Biochemist: The target is a GatB/YqeY domain-containing protein from Leptospira: MSVSQRQLKLIKEAAELLVMEHRLTSEEAVLVISTAIKKELSIRNTNFEKLETGSKIERTSFTRNVVKSVQDALEANPYWRSHNLDKSIDNFYRVLHKHWD

The starting antibody Fv, numbered sequentially along each chain, is: VH: EVQLVQSGAEVKKPGSSVKVSCKASGGSFDFVPISWVRQAPGQGLEWMGGITPLSGRTPYAQKFQGRVTITADESTSTAYMELSSLRSEDTAVYYCARGKSGKGGFYIWGQGTLVTVSS VL: NFMLTQPHSVSESPGKTVTISCTRSSGSIGSDDVYWYQQRPGSAPTTVIYDNNKRPSGVPDRFSGSIDSSSNSASLTISGLKTEDEADYYCQSYDDSLLVEVFGGGTKLTVL

Folding the sequences together gives this model.
Amino acid sequence: MSVSQRQLKLIKEAAELLVMEHRLTSEEAVLVISTAIKKELSIRNTNFEKLETGSKIERTSFTRNVVKSVQDALEANPYWRSHNLDKSIDNFYRVLHKHWD
Amino acid sequence: EVQLVQSGAEVKKPGSSVKVSCKASGGSFDFVPISWVRQAPGQGLEWMGGITPLSGRTPYAQKFQGRVTITADESTSTAYMELSSLRSEDTAVYYCARGKSGKGGFYIWGQGTLVTVSS
Amino acid sequence: NFMLTQPHSVSESPGKTVTISCTRSSGSIGSDDVYWYQQRPGSAPTTVIYDNNKRPSGVPDRFSGSIDSSSNSASLTISGLKTEDEADYYCQSYDDSLLVEVFGGGTKLTVL
Repeated sequence: MSVSQRQLKLIKEAAELLVMEHRLTSEEAVLVISTAIKKELSIRNTNFEKLETGSKIERTSFTRNVVKSVQDALEANPYWRSHNLDKSIDNFYRVLHKHWD
Repeated sequence: EVQLVQSGAEVKKPGSSVKVSCKASGGSFDFVPISWVRQAPGQGLEWMGGITPLSGRTPYAQKFQGRVTITADESTSTAYMELSSLRSEDTAVYYCARGKSGKGGFYIWGQGTLVTVSS
Repeated sequence: NFMLTQPHSVSESPGKTVTISCTRSSGSIGSDDVYWYQQRPGSAPTTVIYDNNKRPSGVPDRFSGSIDSSSNSASLTISGLKTEDEADYYCQSYDDSLLVEVFGGGTKLTVL
């Protein structure tokens, strides 16, 4: 499985969770997650391949920052907010973090 | 930091349309919604609708459903509000407003655009 | 949907304290954060309280916001009133069931 295929699988799995827990369309969920990932990759000047072969500490830090960016978007946008944001963010973190393990 | 700068005042005839712009200066669009709020002379604030600029989601107030169209252009960091089938009661100052990152509500307001509808 | 009800006007002398109420008609006031806006004559609104009780940078600490679950209301309190505080004040909250923003009717503050 290629790096781009693994990245797409991650985004789709994470997006399905957001759609189930929030008032987001699939397209919106993919956009929010991919934007957060792209931003964090750019900040770190890295890519998925380097993260997959890098340290666990670096992957965990990357995951926390992506989750924070997604959480901020959901909190800032009342049209997307969930009835149970804390639980959905915890589930979202677990999905992203599990991808690396 | 981010400022919202709106287009200038307009005078319109009944039955026409108006399109007001709102440029985000000093920053770029994100997932924080931009809303449109109007105020008729001597009246209170009335929410018309909003847009999540990067996704294009546009919730509208029921009163304006079918007459209002809110859009955004990411490349210019500009939101637009178009109100059609204008009547004299649409005479108002039209504001754009934006929340704060990480929280909802309105934190930053545009300067307002007076739209006058008269024969 | 719910409504936010404010007194039409309030007045008080310079140096004194005024409280402007914002009562939610149905559902809990605590369900969504309350925001307060100041609008001086001829000017755009400005935000004086966000997230129930927080002040934007540049807003004096004599402006404070609070929530009272027992009366199902929010309050804006302005202490040490100055003549420049004379303005219209609006509360606002979000109706999560209808996905719409709700403004109070506004309160005209006169500083005598």

Structural biologist: All the structures and binding effects we discuss are computed predictions, not measurements.

Biochemist: Does heavy R57->S leave the binder's affinity intact?

Structural biologist: No, predicted affinity drops. In CDR-H2, the arginine forms a salt bridge with target E28 and hydrogen-bonds to the backbone of target R23. The variant has no reliable pose, but a short, neutral serine probably cannot replace either interaction. The starting design remains the parent.

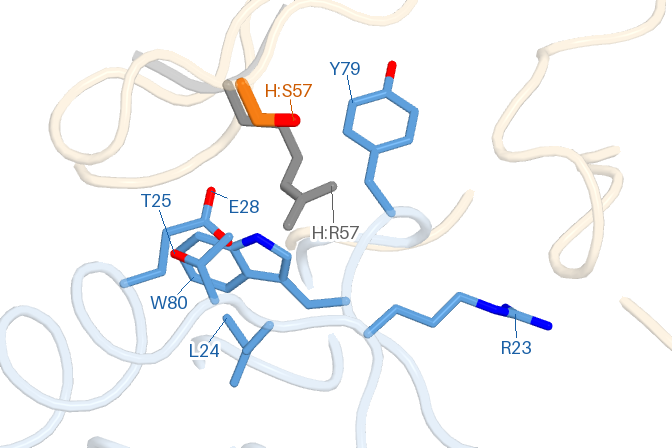
Heavy R57->S is overlaid on the parent's pose near target R23 and E28, with the old side chain gray, the new one orange and target residues blue. Dashes in these pictures mark polar contacts in a single prediction; only those that persist from model to model count as bonds in the text.

Biochemist: Were the binder to carry heavy P33->I, how would it fare?

Structural biologist: Worse than the parent, by prediction. This CDR-H1 proline rests against target N77 and Y79. The isoleucine's placement is uncertain, so I can only infer that a compact ring fits there better than a branched chain.

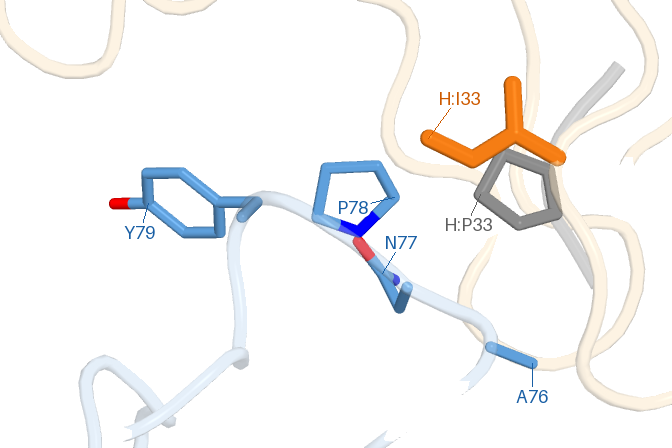
Heavy P33->I is shown with target A76, N77, P78 and Y79.

Biochemist: Compare heavy S55->K with the parent: which binds more tightly?

Structural biologist: The parent is predicted to. Its CDR-H2 serine lies against target E28 and hydrogen-bonds to it. Lysine might seem a natural partner for glutamate, but no dependable pose emerges. Perhaps it is too long for such close quarters, especially with heavy R57 already supplying a positive charge.

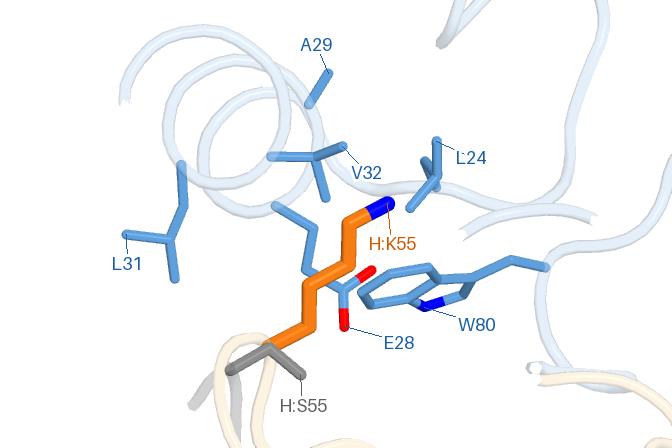
Heavy S55->K is superimposed on the parent's pose beside target E28, L31 and V32.

Biochemist: Does affinity survive heavy P53->L?

Structural biologist: No, computed affinity falls. This CDR-H2 proline has no consistent contact with the target, and the variant cannot be placed with confidence, so contacts don't explain the loss. Proline may help shape the loop that presents heavy T52, S55 and R57.

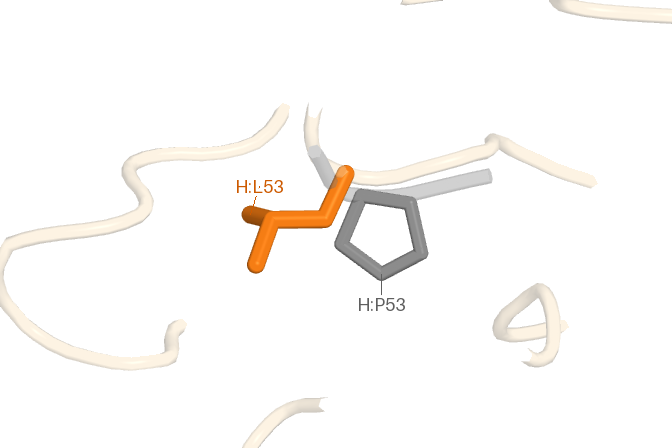
Heavy P53->L is laid onto the parent's pose, with no target residue near enough to draw.

Biochemist: How would the binder fare with light Y94->Q?

Structural biologist: It is predicted to be on par with the parent, which stays. The CDR-L3 tyrosine lies against target P78 and Y79 and hydrogen-bonds to the P78 backbone. Glutamine keeps only the packing with P78, while framework residue heavy W47 gains contact with target Y79. That may offset what is lost.

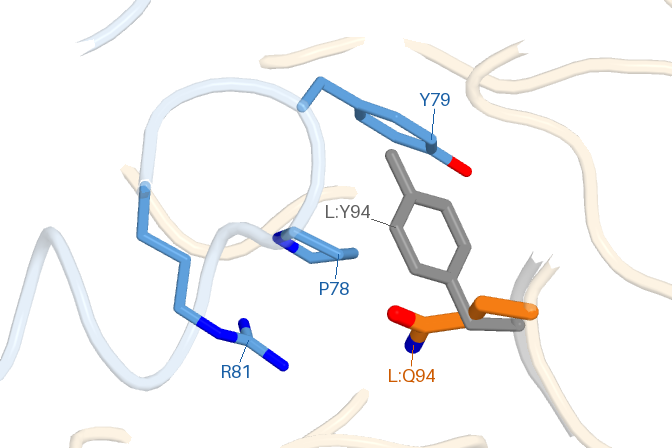
Light Y94->Q appears beside target P78, Y79 and R81.

Biochemist: Which binds more tightly, heavy F31->M or the parent?

Structural biologist: The parent, in the predictions. This CDR-H1 phenylalanine nestles among target L31, V32, T35, A73 and W80, while its backbone hydrogen-bonds to target N77. Methionine yields no trustworthy pose. It is also hydrophobic, but a flexible chain probably fills this largely nonpolar patch less well than a broad, rigid ring.

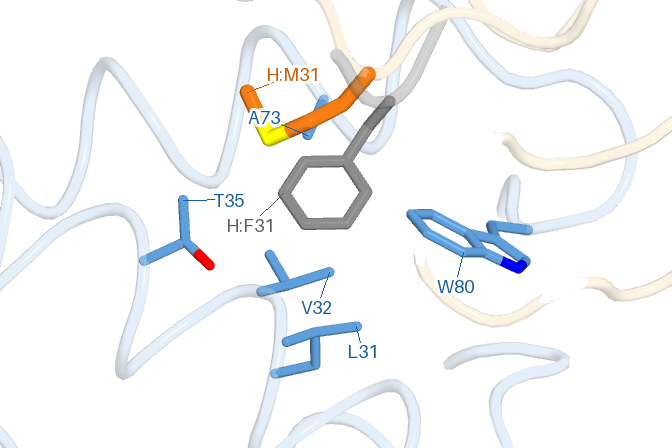
Heavy F31->M is overlaid on the parent's pose among target L31, V32, T35, A73 and W80.

Biochemist: Does heavy G104->S leave affinity intact?

Structural biologist: Yes, modelled affinity is about the same. The CDR-H3 glycine only grazes target E75 and A76, and serine does likewise while also brushing target R81. There seems to be room for a small side chain but little for it to grip, and the parent keeps glycine.

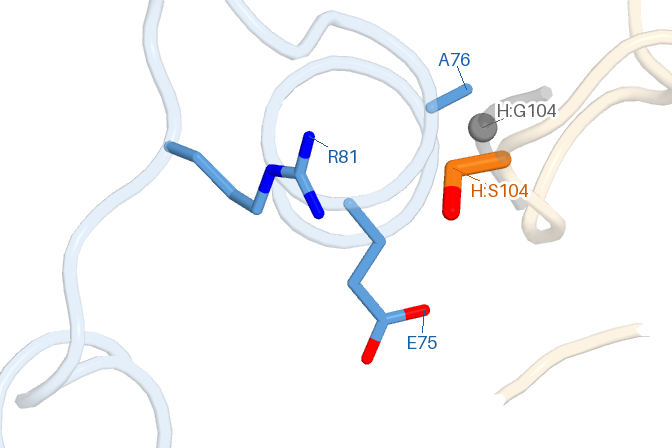
Heavy G104->S is drawn with target E75, A76 and R81.

Biochemist: Were the binder to carry heavy K103->V, how would it do?

Structural biologist: Far better than the parent, by prediction, so it becomes the new parent. The CDR-H3 lysine skims target E75 and A76, and valine skims only A76. The gains appear elsewhere: heavy V32 settles against target A76, and light E101 both packs against and hydrogen-bonds to target Y79. I infer that replacing a long, charged chain with a compact, beta-branched one lets the neighboring loops seat better.

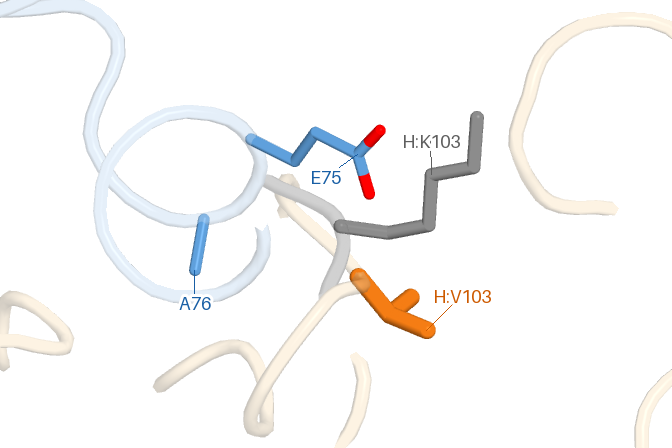
Heavy K103->V is shown near target E75 and A76.

Biochemist: Compare heavy L54->E with that new parent: which holds the target more tightly?

Structural biologist: The variant is expected to, and the substitution carries forward. Leucine and glutamate alike make only glancing contact with target L31 from CDR-H2, so contacts don't account for the gain. A charged group may simply suit a position with so little target surface to bury against.

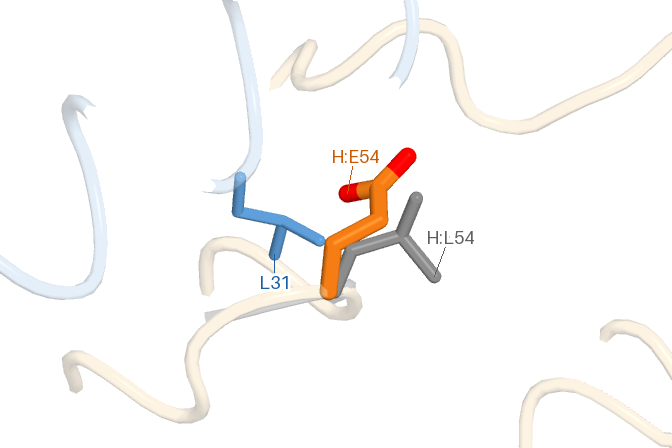
Heavy L54->E appears next to target L31.

Biochemist: Is affinity unchanged by light Y94->F?

Structural biologist: No, predicted affinity actually increases, and this becomes the parent. Removing the hydroxyl loses the hydrogen bond to the target P78 backbone, but the ring still lies against target P78 and Y79. That bond may not have repaid the cost of stripping water from the hydroxyl. The glutamine round also suggests it is dispensable.

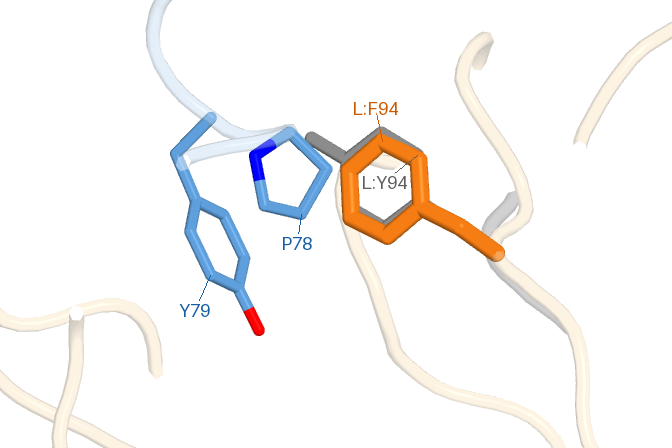
Light Y94->F is drawn against target P78 and Y79.

Biochemist: How would heavy R57->F fare relative to the parent?

Structural biologist: Worse, the predictions say, so arginine stays. The salt bridge to target E28 and the hydrogen bond to the target R23 backbone disappear, and phenylalanine leans on target Y79 instead. Light L99 also gains packing with that tyrosine, while light E101 loses it. Together with the serine round, this suggests the position needs arginine's charge and hydrogen bonding, which bulk cannot replace.

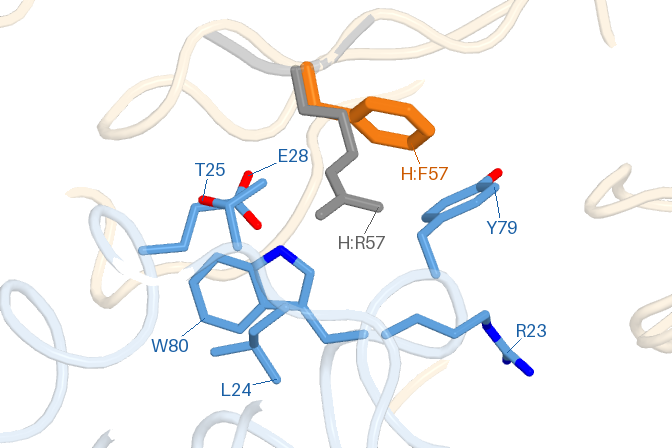
Heavy R57->F is shown with target R23, E28, Y79 and W80.

Biochemist: Between heavy T52->F and the parent, which is the tighter binder?

Structural biologist: The parent, by a wide predicted margin. The CDR-H2 threonine hydrogen-bonds to target N77 and sits against target W80. Phenylalanine touches target Y79 and W80, but its side chain cannot make that bond. A large ring probably crowds the site while depriving the asparagine of a polar partner.

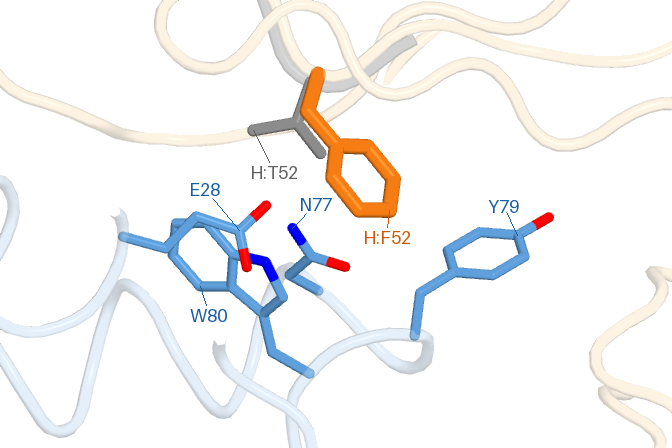
Heavy T52->F appears among target E28, N77, Y79 and W80.

Biochemist: Does the binder keep its affinity with heavy D30->L?

Structural biologist: Yes, computed affinity holds, and the parent is unchanged. The CDR-H1 aspartate makes marginal contact with target A73, and leucine makes equally marginal contact with target T35. Although it adjoins heavy F31, this position seems too peripheral for the switch from charged to hydrophobic to matter.

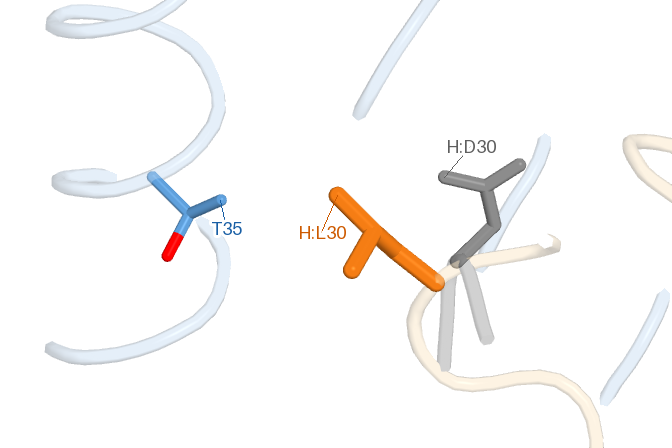
Heavy D30->L is drawn near target T35.

Biochemist: Suppose the binder carries heavy P33->F. How does it fare?

Structural biologist: It is predicted to do far worse, so proline stays. Phenylalanine keeps the contact with target Y79 but loses target N77, and the changes spread. Heavy G102 loses its backbone hydrogen bond with target D72, light D96 loses its hydrogen bond to target H83, and light L99 comes off target R23. Light D96 now meets that arginine, and light D51 gains a salt bridge with target R81, evidently without making up the difference. Given the isoleucine result too, I suspect extra bulk here pushes the binder out of position.

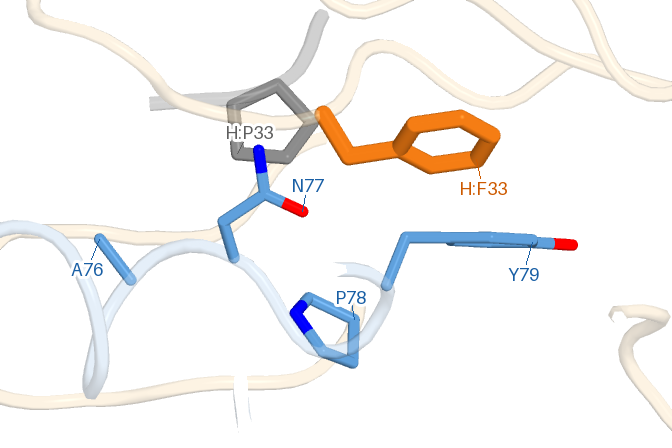
Heavy P33->F is shown beside target A76, N77, P78 and Y79.

Biochemist: Set light F94->M against the parent: which binds more tightly?

Structural biologist: The parent does, as modelled, and phenylalanine stays. Both side chains contact target P78 and Y79, so the partners alone don't explain the difference. A flat aromatic face plausibly matches those rings better than flexible methionine does.

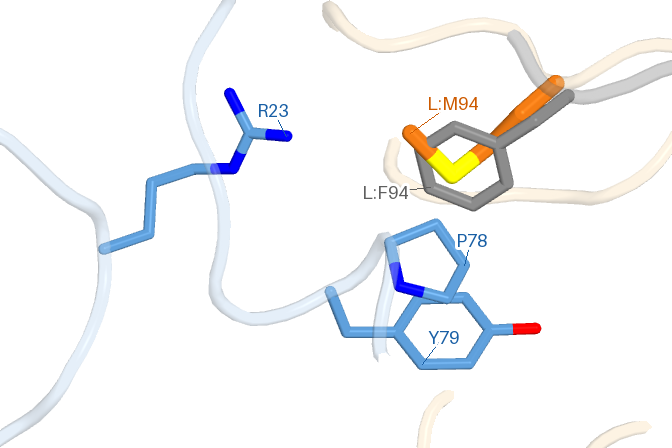
Light F94->M appears with target R23, P78 and Y79.

Biochemist: Which design ranks best overall?

Structural biologist: The one combining heavy K103->V, heavy L54->E and light Y94->F. It is predicted to bind far better than the start, and its interface is modelled with confidence: VH: EVQLVQSGAEVKKPGSSVKVSCKASGGSFDFVPISWVRQAPGQGLEWMGGITPESGRTPYAQKFQGRVTITADESTSTAYMELSSLRSEDTAVYYCARGKSGVGGFYIWGQGTLVTVSS VL: NFMLTQPHSVSESPGKTVTISCTRSSGSIGSDDVYWYQQRPGSAPTTVIYDNNKRPSGVPDRFSGSIDSSSNSASLTISGLKTEDEADYYCQSFDDSLLVEVFGGGTKLTVL

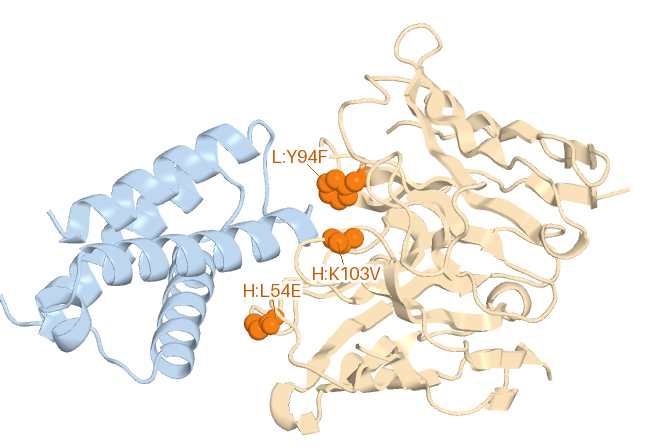
The whole final complex shows the target in pale blue and the binder in pale orange, with heavy E54, heavy V103 and light F94 as orange spheres.

Biochemist: So what does this target want from a binder?

Structural biologist: The predictions favor phenylalanine at heavy 31, against the patch formed by target L31, V32, T35, A73 and W80. Around the target loop from N77 to W80, they favor a close fit: compact proline at heavy 33, small, hydrogen-bonding threonine at heavy 52, and an aromatic ring without a hydroxyl at light 94. Heavy W47, heavy P59 and light E101 also surround target Y79, though no substitution tests them. At target E28, the preferred partners are serine at heavy 55 and arginine at heavy 57.

Positions with little direct contact matter too. The predictions strongly favor valine over lysine at heavy 103, and they prefer glutamate at heavy 54 and proline at heavy 53 to leucine. Heavy 30 and 104 tolerate the substitutions tried. What they disfavor is adding bulk at heavy 33, 52 or 55, giving up the arginine at heavy 57, or trading the phenylalanine at heavy 31 or light 94 for methionine.